# Designing a minibinder for an MPN domain-containing protein

The target is an MPN domain-containing protein from the Bacteroidota/Chlorobiota group.

Target sequence: MTKEFHTNISQITLQYQRKVKANERPKISSALRAYQLFRANWDDMTINLFEEFKILLLDRNNCCMGIVPIAKGGVSGVTVDPKLIFASALKARACGIILGHNHPSGGLKASSADKAITRKIVQGAHYLDISILDHLIVTDDEYYSMADDNLVSFTL

Starting minibinder: SAFFRITAPARLERPIVDFLREAARRRGAPAEPFFLVQPERVGGRPYVTIDAWVPLDDALGDSLHEELSDYLRDLARRN

Here is the predicted structure of the unmutated complex.
Amino acid sequence: MTKEFHTNISQITLQYQRKVKANERPKISSALRAYQLFRANWDDMTINLFEEFKILLLDRNNCCMGIVPIAKGGVSGVTVDPKLIFASALKARACGIILGHNHPSGGLKASSADKAITRKIVQGAHYLDISILDHLIVTDDEYYSMADDNLVSFTL
Amino acid sequence: SAFFRITAPARLERPIVDFLREAARRRGAPAEPFFLVQPERVGGRPYVTIDAWVPLDDALGDSLHEELSDYLRDLARRN
């Protein structure tokens, strides 16, 4: 059932659908698509102020099941707890994960710490039969994909 | 899960998204809603289309739909 609102000055429309099927959710077929989901779910007021680490949870068909905030930090980075990542993924019964964090500076270069945590998460996910598909660095208008650049091995 | 598509002036994106996050949390959603936002232009003015997937069953989705409808009606009157 769709409800629409019309005023003399502004128009807000609303459509609602029950029982959305898994294949009607966004399919993550590219790093750009993953970035679009992260960016839409990142706070505009803080994306340039401090680092956050978030994950996208994927079903077996790489359709997005949700986004989960994992950590907030200062300007020098975030401390990421893999237990929170895997607890979230297991509770949702996710088959795949895309990692993401922002760089407040606008820089797209992955740090050695970024690479180290990525490798650790990839190893843990392997033992749980969960795929880690990518780790994105996100800014307000750009992204960098570690997988597209082969910066870290996401396969074991 | 429930799906909502909202078109609104671009300046209203943040309040609408924040409202949906809070309303889903209050209903005990097991995960946060996730969004796709696309910019649009309506009569030269900036608008957005917000697609939201909210992980709620039909009863809670219907309840959120009613609350969201009231919120958007009120928001439109103020702006």
């Amino acid at each position: 059932m769709t409800k629409e609102f019309h005023t003399n000055i502004s128009q807000i429309t609303l459509q609602y659908q029950r029982k959305v099927k898994a294949n009607e959710r966004p399919k993550i077929s590219s790093a750009l698509r993953a970035y679009q989901l992260f960016r839409a779910n990142w706070d505009d007021m803080t994306i340039n102020l401090f680092e956050e680490f978030k994950i996208l949870l994927l079903d077996r068909n790489n359709c997005c099941m949700g986004i989960v905030p994992i950590a907030k930090g200062g300007v020098s980075g975030v401390t990421v707890d893999p237990k929170l990542i895997f607890a979230s993924a297991l509770k949702a019964r996710a088959c795949g994960i895309i990692l993401g964090h922002n760089h407040p500076s606008g820089g797209l270069k992955a740090s050695s710490a970024d690479k180290a945590i990525t490798r650790k998460i990839v190893q843990g996910a392997h033992y749980l039969d969960i795929s880690i598909l990518d780790h994105l660095i996100v800014t307000d208008d750009e992204y960098y994909s570690m997988a597209d650049d082969n910066l870290v091995s996401f396969t074991l | 899960s429930a799906f909502f598509r909202i078109t609104a002036p671009a300046r209203l994106e943040r309040p609408i998204v924040d409202f949906l996050r809070e309303a889903a949390r209050r209903r005990g959603a097991p995960a946060e809603p996730f969004f796709l936002v696309q910019p649009e232009r309506v009569g030269g003015r900036p608008y957005v289309t917000i697609d939201a997937w909210v992980p709620l069953d039909d009863a809670l989705g219907d309840s959120l739909h009613e609350e969201l409808s009231d919120y958007l009606r009120d928001l439109a009157r103020r702006n």

All structures and binding effects described here come from computational prediction, not from measurement.

## 1. F4K and L75M

Are F4K and L75M tolerated without loss of predicted affinity?

No, it falls sharply, and no reliable complex emerges. In the starting design, F4 on the binder's first strand rests against target L14 and Y16, while L75 on its second helix meets target I12. Methionine stays hydrophobic, but lysine brings charge to a greasy patch, making it the likelier cause, though neither mutation is tested alone.

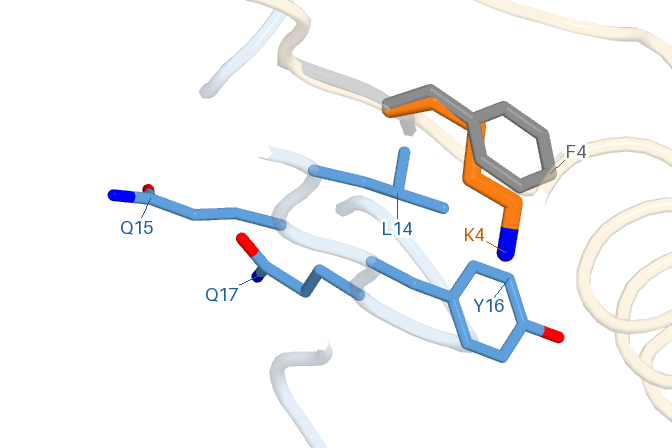
F4K, overlaid on the earlier pose near target L14 and Y16, with the old side chain gray, the new one orange and target residues blue. In every panel, a dashed line is a polar contact in that particular model; the description keeps to bonds found in a majority of the models.

## 2. R21Q and D62F

Before I order R21Q with D62F, are they expected to hurt binding?

Yes, predicted binding suffers, and the binder's placement becomes uncertain. R21, on the first helix, only grazes target A40 and N41. D62, on the second, hydrogen-bonds to target Y16 and forms a salt bridge with R18. Phenylalanine cannot reproduce those side-chain interactions, which may explain the loss.

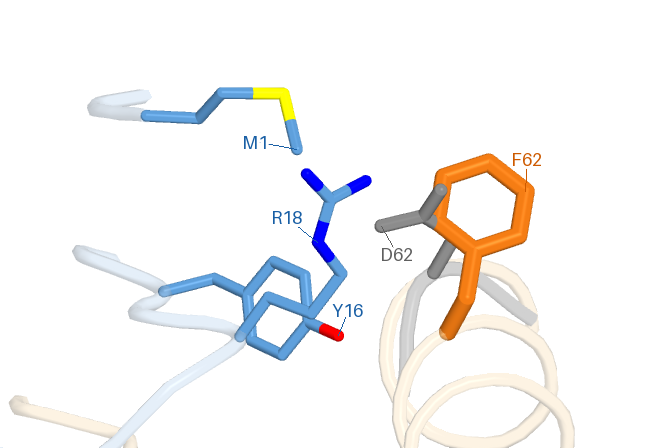
D62F with target M1, Y16 and R18.

## 3. F34E and H65L

How do F34E and H65L change predicted affinity?

They probably lower it, leaving no dependable model of the complex. F34, on the binder's second strand, lies against target P26, C64, M65 and G66, a largely nonpolar surface where glutamate could be costly to bury. Leucine may also fit target L14 and Y16 less well than the ring of binder H65 does.

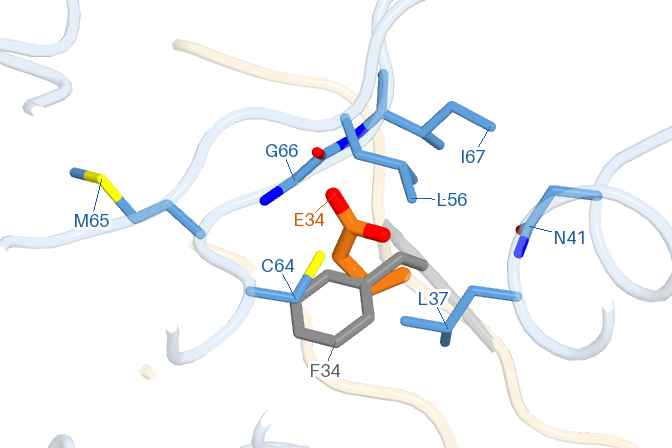
F34E, overlaid on the earlier pose near target L37 and C64 to I67.

## 4. P9Y and L68N

Which is predicted to bind more tightly, the P9Y/L68N variant or the best design so far?

The best design so far, by a wide margin; the variant has no trustworthy bound position. Binder P9 only brushes target S10 to I12, whereas L68 on the second helix contacts target L14. Polar asparagine may spoil that hydrophobic contact, and a bulky tyrosine could also disturb the first strand.

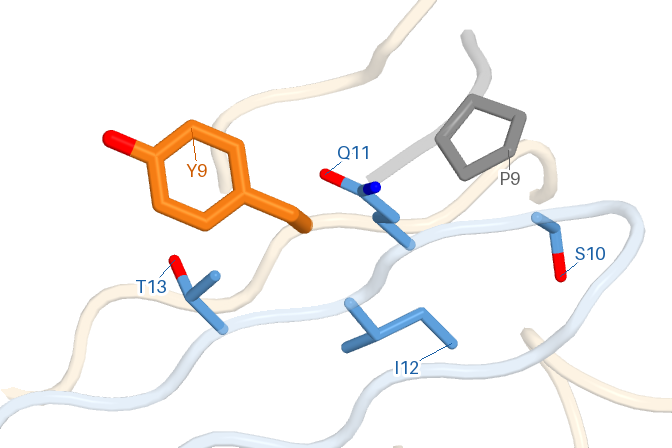
P9Y, overlaid on the earlier pose near target S10 to T13.

## 5. F3S and D58E

Are F3S and D58E tolerated without loss of predicted affinity?

Yes, it even improves, and both are carried forward. Binder S3 keeps the backbone hydrogen bond to target Q17 but gives up the phenylalanine's contacts with Q17 and V20. On the second helix, E58 still touches target R18 but lacks the aspartate's salt bridge to K19.

These losses do not explain the gain. Changes elsewhere might: binder W53 now reaches target V20, H65 meets target F5, and R14 forms a salt bridge with target D44.

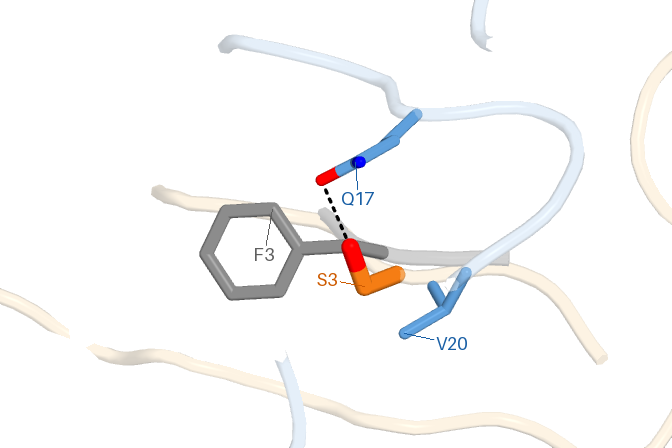
F3S with target Q17 and V20.

## 6. P9T and E13R

Would ordering P9T with E13R mean weaker predicted binding?

No, the pair helps in the model and joins the best design so far. The contact at binder position 9 moves from target Q11 to S10, and binder L72 and R73 now meet target F5. On the first helix, E13 had no lasting partner, while R13 sits near target R39, a like charge, and binder R14 loses its bridge to D44. The contacts offer no clear reason for the improvement.

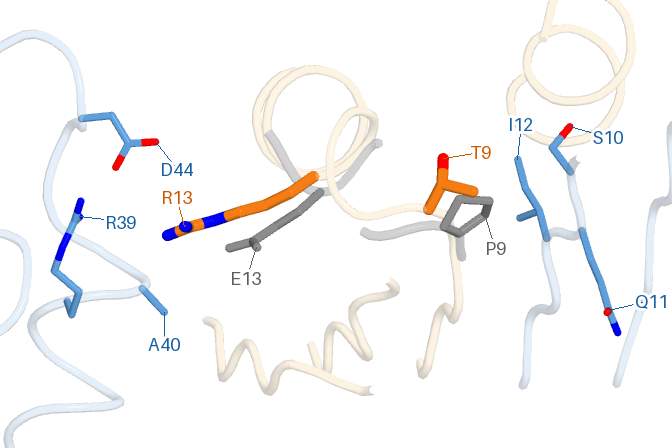
P9T and E13R with target S10, Q11, I12 and R39.

## 7. L12D and R21K

What do L12D and R21K do to predicted affinity?

They probably leave it about unchanged, and neither is kept. Binder L12 leans on target I12, which the aspartate hardly reaches, and K21 loses the arginine's faint contact with target A40 and N41. Binder T7 gains a hydrogen bond to target T13. These two first-helix positions appear peripheral to the interface.

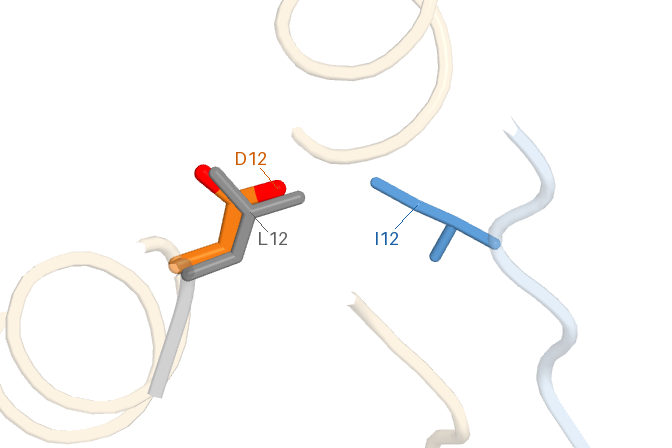
L12D with target I12.

## 8. S3F and E58D

Compare the S3F/E58D variant with the best design so far: which binds more tightly in the model?

The best design so far, by a long way. This reversal of design 5 restores binder F3's contacts with target Q17 and V20, and D58's salt bridge to target K19, while binder L72 and R73 lose touch with target F5. The predictions again prefer S3 with E58, without separating their effects. Extra local contacts need not make a better design.

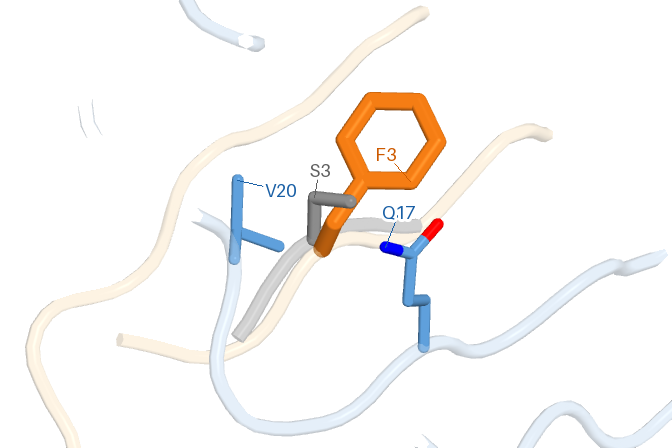
S3F with target Q17 and V20.

## 9. W53L and E58T

Can the binder take W53L and E58T without losing predicted affinity?

No, the loss is large, and the bound arrangement is unresolved. W53, on the third strand, spreads its broad ring over target V20, R25 and P26, a surface leucine probably cannot cover. Threonine at binder position 58 also removes the negative charge beside target R18. Either could be responsible.

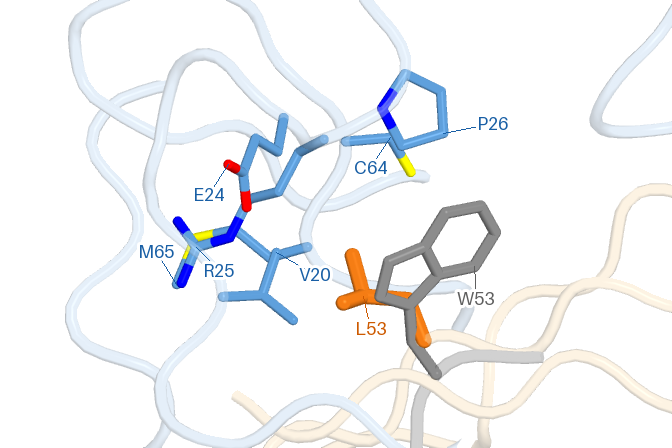
W53L with target V20, R25 and P26.

## 10. R5V and T7N

Before R5V and T7N go on the order sheet, do they hurt predicted binding?

Yes, badly. Both positions on the binder's first strand keep their backbone hydrogen bonds, to target Q15 and T13 respectively. However, valine loses the long arginine's contact with Q15, and binder L72 and R73 part from target F5. Intact strand pairing is apparently not enough; the side chains seem to matter too.

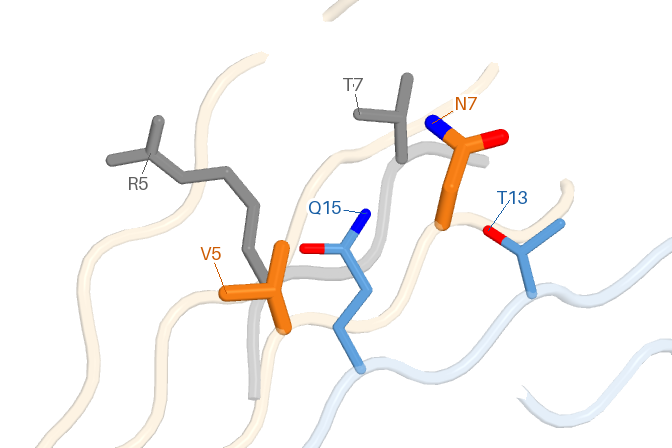
R5V and T7N with target T13 and Q15.

## 11. F34G and D62G

How does predicted affinity respond to F34G and D62G?

It probably drops steeply, and no convincing complex forms. Glycine strips away both binder F34's ring, beside target P26 and C64 to G66, and D62's carboxylate, which engages target Y16 and R18. Its flexibility may also loosen the strand and helix that hold these positions.

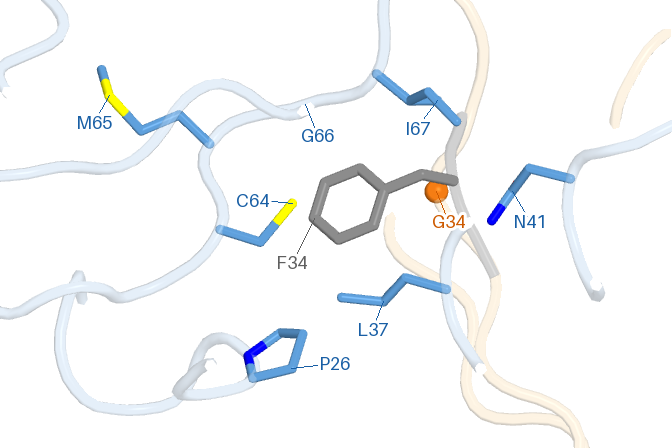
F34G, overlaid on the earlier pose near target P26 and C64 to I67.

## 12. L36F and R73E

Which has the higher predicted affinity, the L36F/R73E variant or the best design so far?

The best design so far leads by a large margin, and the variant cannot be placed with confidence. Binder L36, on the second strand, fits against target Q36 and L37, where a rigid ring may be awkward. R73, on the second helix, touches target F5 and lies near target K3. Glutamate should suit that positive neighbor, so charge alone does not explain the result.

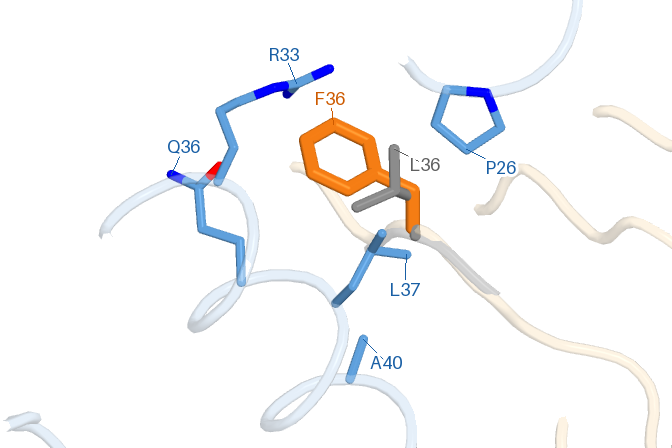
L36F with target R33, Q36 and L37.

## 13. A2W and N79K

Is predicted affinity preserved with A2W and N79K?

No, much of it is lost, and the model settles on no credible complex. Binder A2 only skims target Y16, Q17, R18 and V20, and the terminal N79 is similarly loose beside target T7, I9 and S10. Such light contacts explain little, although tryptophan might crowd the paired strands.

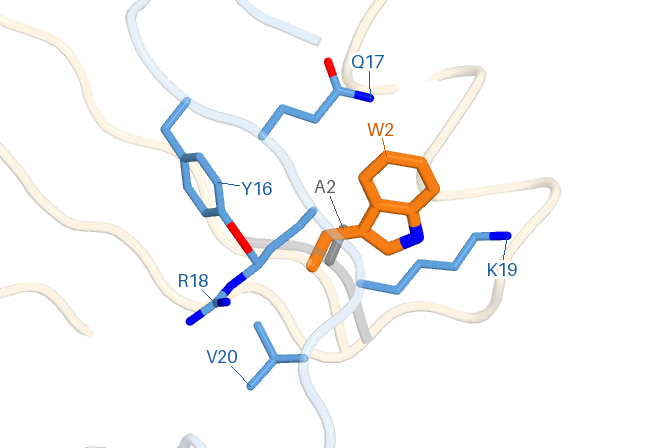
A2W with target Y16 to V20.

## 14. F34I and L36E

If I order F34I with L36E, should I expect binding to suffer?

No, predicted binding improves greatly, and both mutations are kept. On the second strand, I34 retains target P26 and C64 and trades M65 and G66 for L37, N41 and I67. Binder E36 still touches target L37 and adds a salt bridge to R33. Nearby, binder P30 now meets target K91 and A92.

A branched hydrophobic side chain may seat better here, with the acid complementing the neighboring arginine, but the credit belongs to the pair.

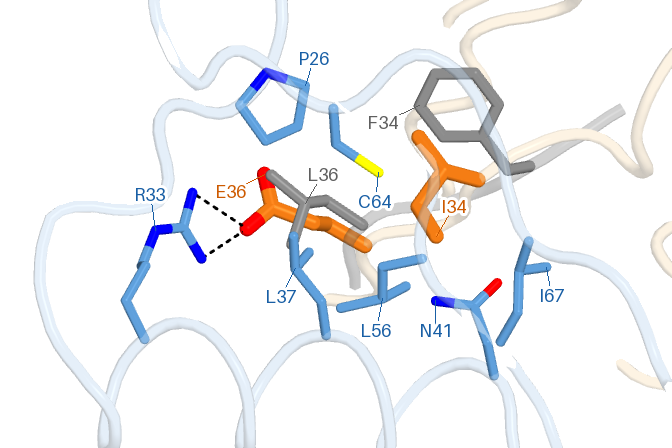
F34I and L36E with target P26, R33, L37, N41, C64 and I67.

## 15. L68Y and L72H

What effect do L68Y and L72H have on predicted affinity?

They probably lower it, and the binder shifts on the target. The leucines of the second helix covered target I12 and L14; now Y68 meets Y16, and H72 meets L14, Q15 and Y16. The strand pairing slips as well, with binder R5 replacing S3 opposite target Q17. The larger, more polar rings appear to fit the original hydrophobic strip poorly.

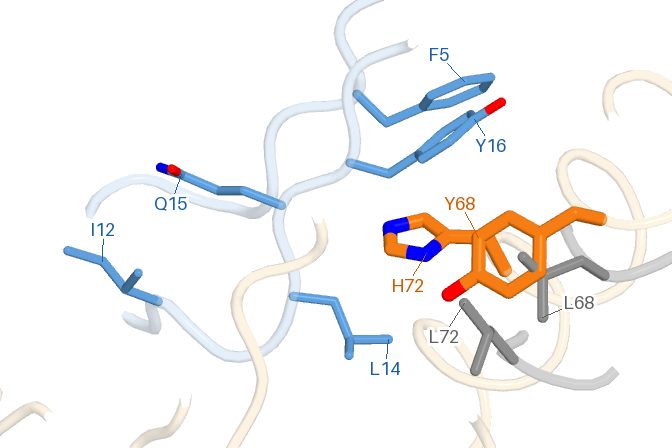
L68Y and L72H with target I12, L14, Q15 and Y16.

## 16. S1D and I34L

Between the S1D/I34L variant and the best design so far, which is the tighter predicted binder?

The best design so far, and the gap is large. Binder D1 gains a salt bridge to target R25 but loses the serine's backbone hydrogen bond to V20. L34 keeps most of the isoleucine's partners but not target N41, and the preceding binder loop loses contacts with target G66, I67 and A92. Side-chain shape at position 34 may matter, though S1D could equally be responsible.

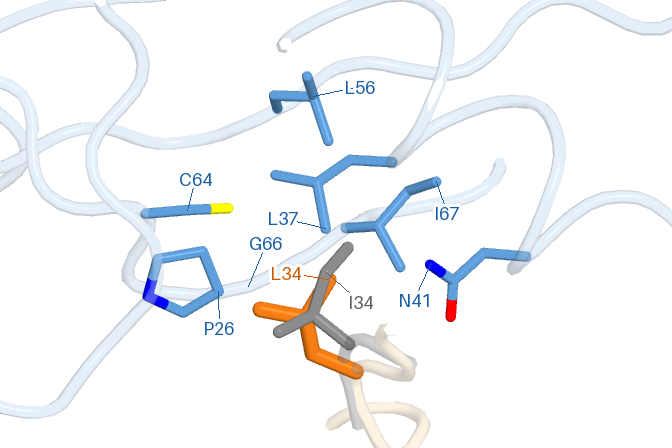
I34L with target P26, L37, N41, C64 and I67.

## What does this target want from a binder?

The best overall is design 14, carrying F3S, P9T, E13R, F34I, L36E and D58E. It is predicted to bind far better than the start, with a confidently modelled interface.

Final sequence: SASFRITATARLRRPIVDFLREAARRRGAPAEPIFEVQPERVGGRPYVTIDAWVPLDEALGDSLHEELSDYLRDLARRN

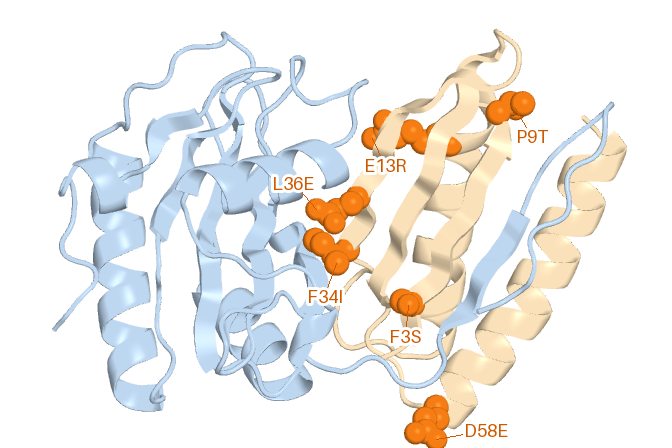
The whole final complex, with the target pale blue, the binder pale orange and side chains that differ from the start as orange spheres.

The predictions favor a binder strand whose positions 3, 5 and 7 pair with the backbone of target Q17, Q15 and T13, preferably with serine, arginine and threonine. Alongside, binder F4, I6, L68, L72 and L75 supply hydrophobic cover for target I12 and L14, while F4 and H65 lay rings against Y16.

They also favor acids facing the target's basic residues: in the final model, binder E58 pairs with R18 and K19, D62 with R18, and E36 with R33. Binder position 34 does best with isoleucine among target P26, L37, C64 and I67, and position 53 with a broad tryptophan over R25 and P26.

Because mutations come in pairs, the warnings for single positions remain inferences. The predictions argue against charged or polar replacements on the hydrophobic strip, glutamate or glycine at binder position 34, removing the acids at 58 and 62, shrinking W53, and adding bulky rings at 2, 9 or 36.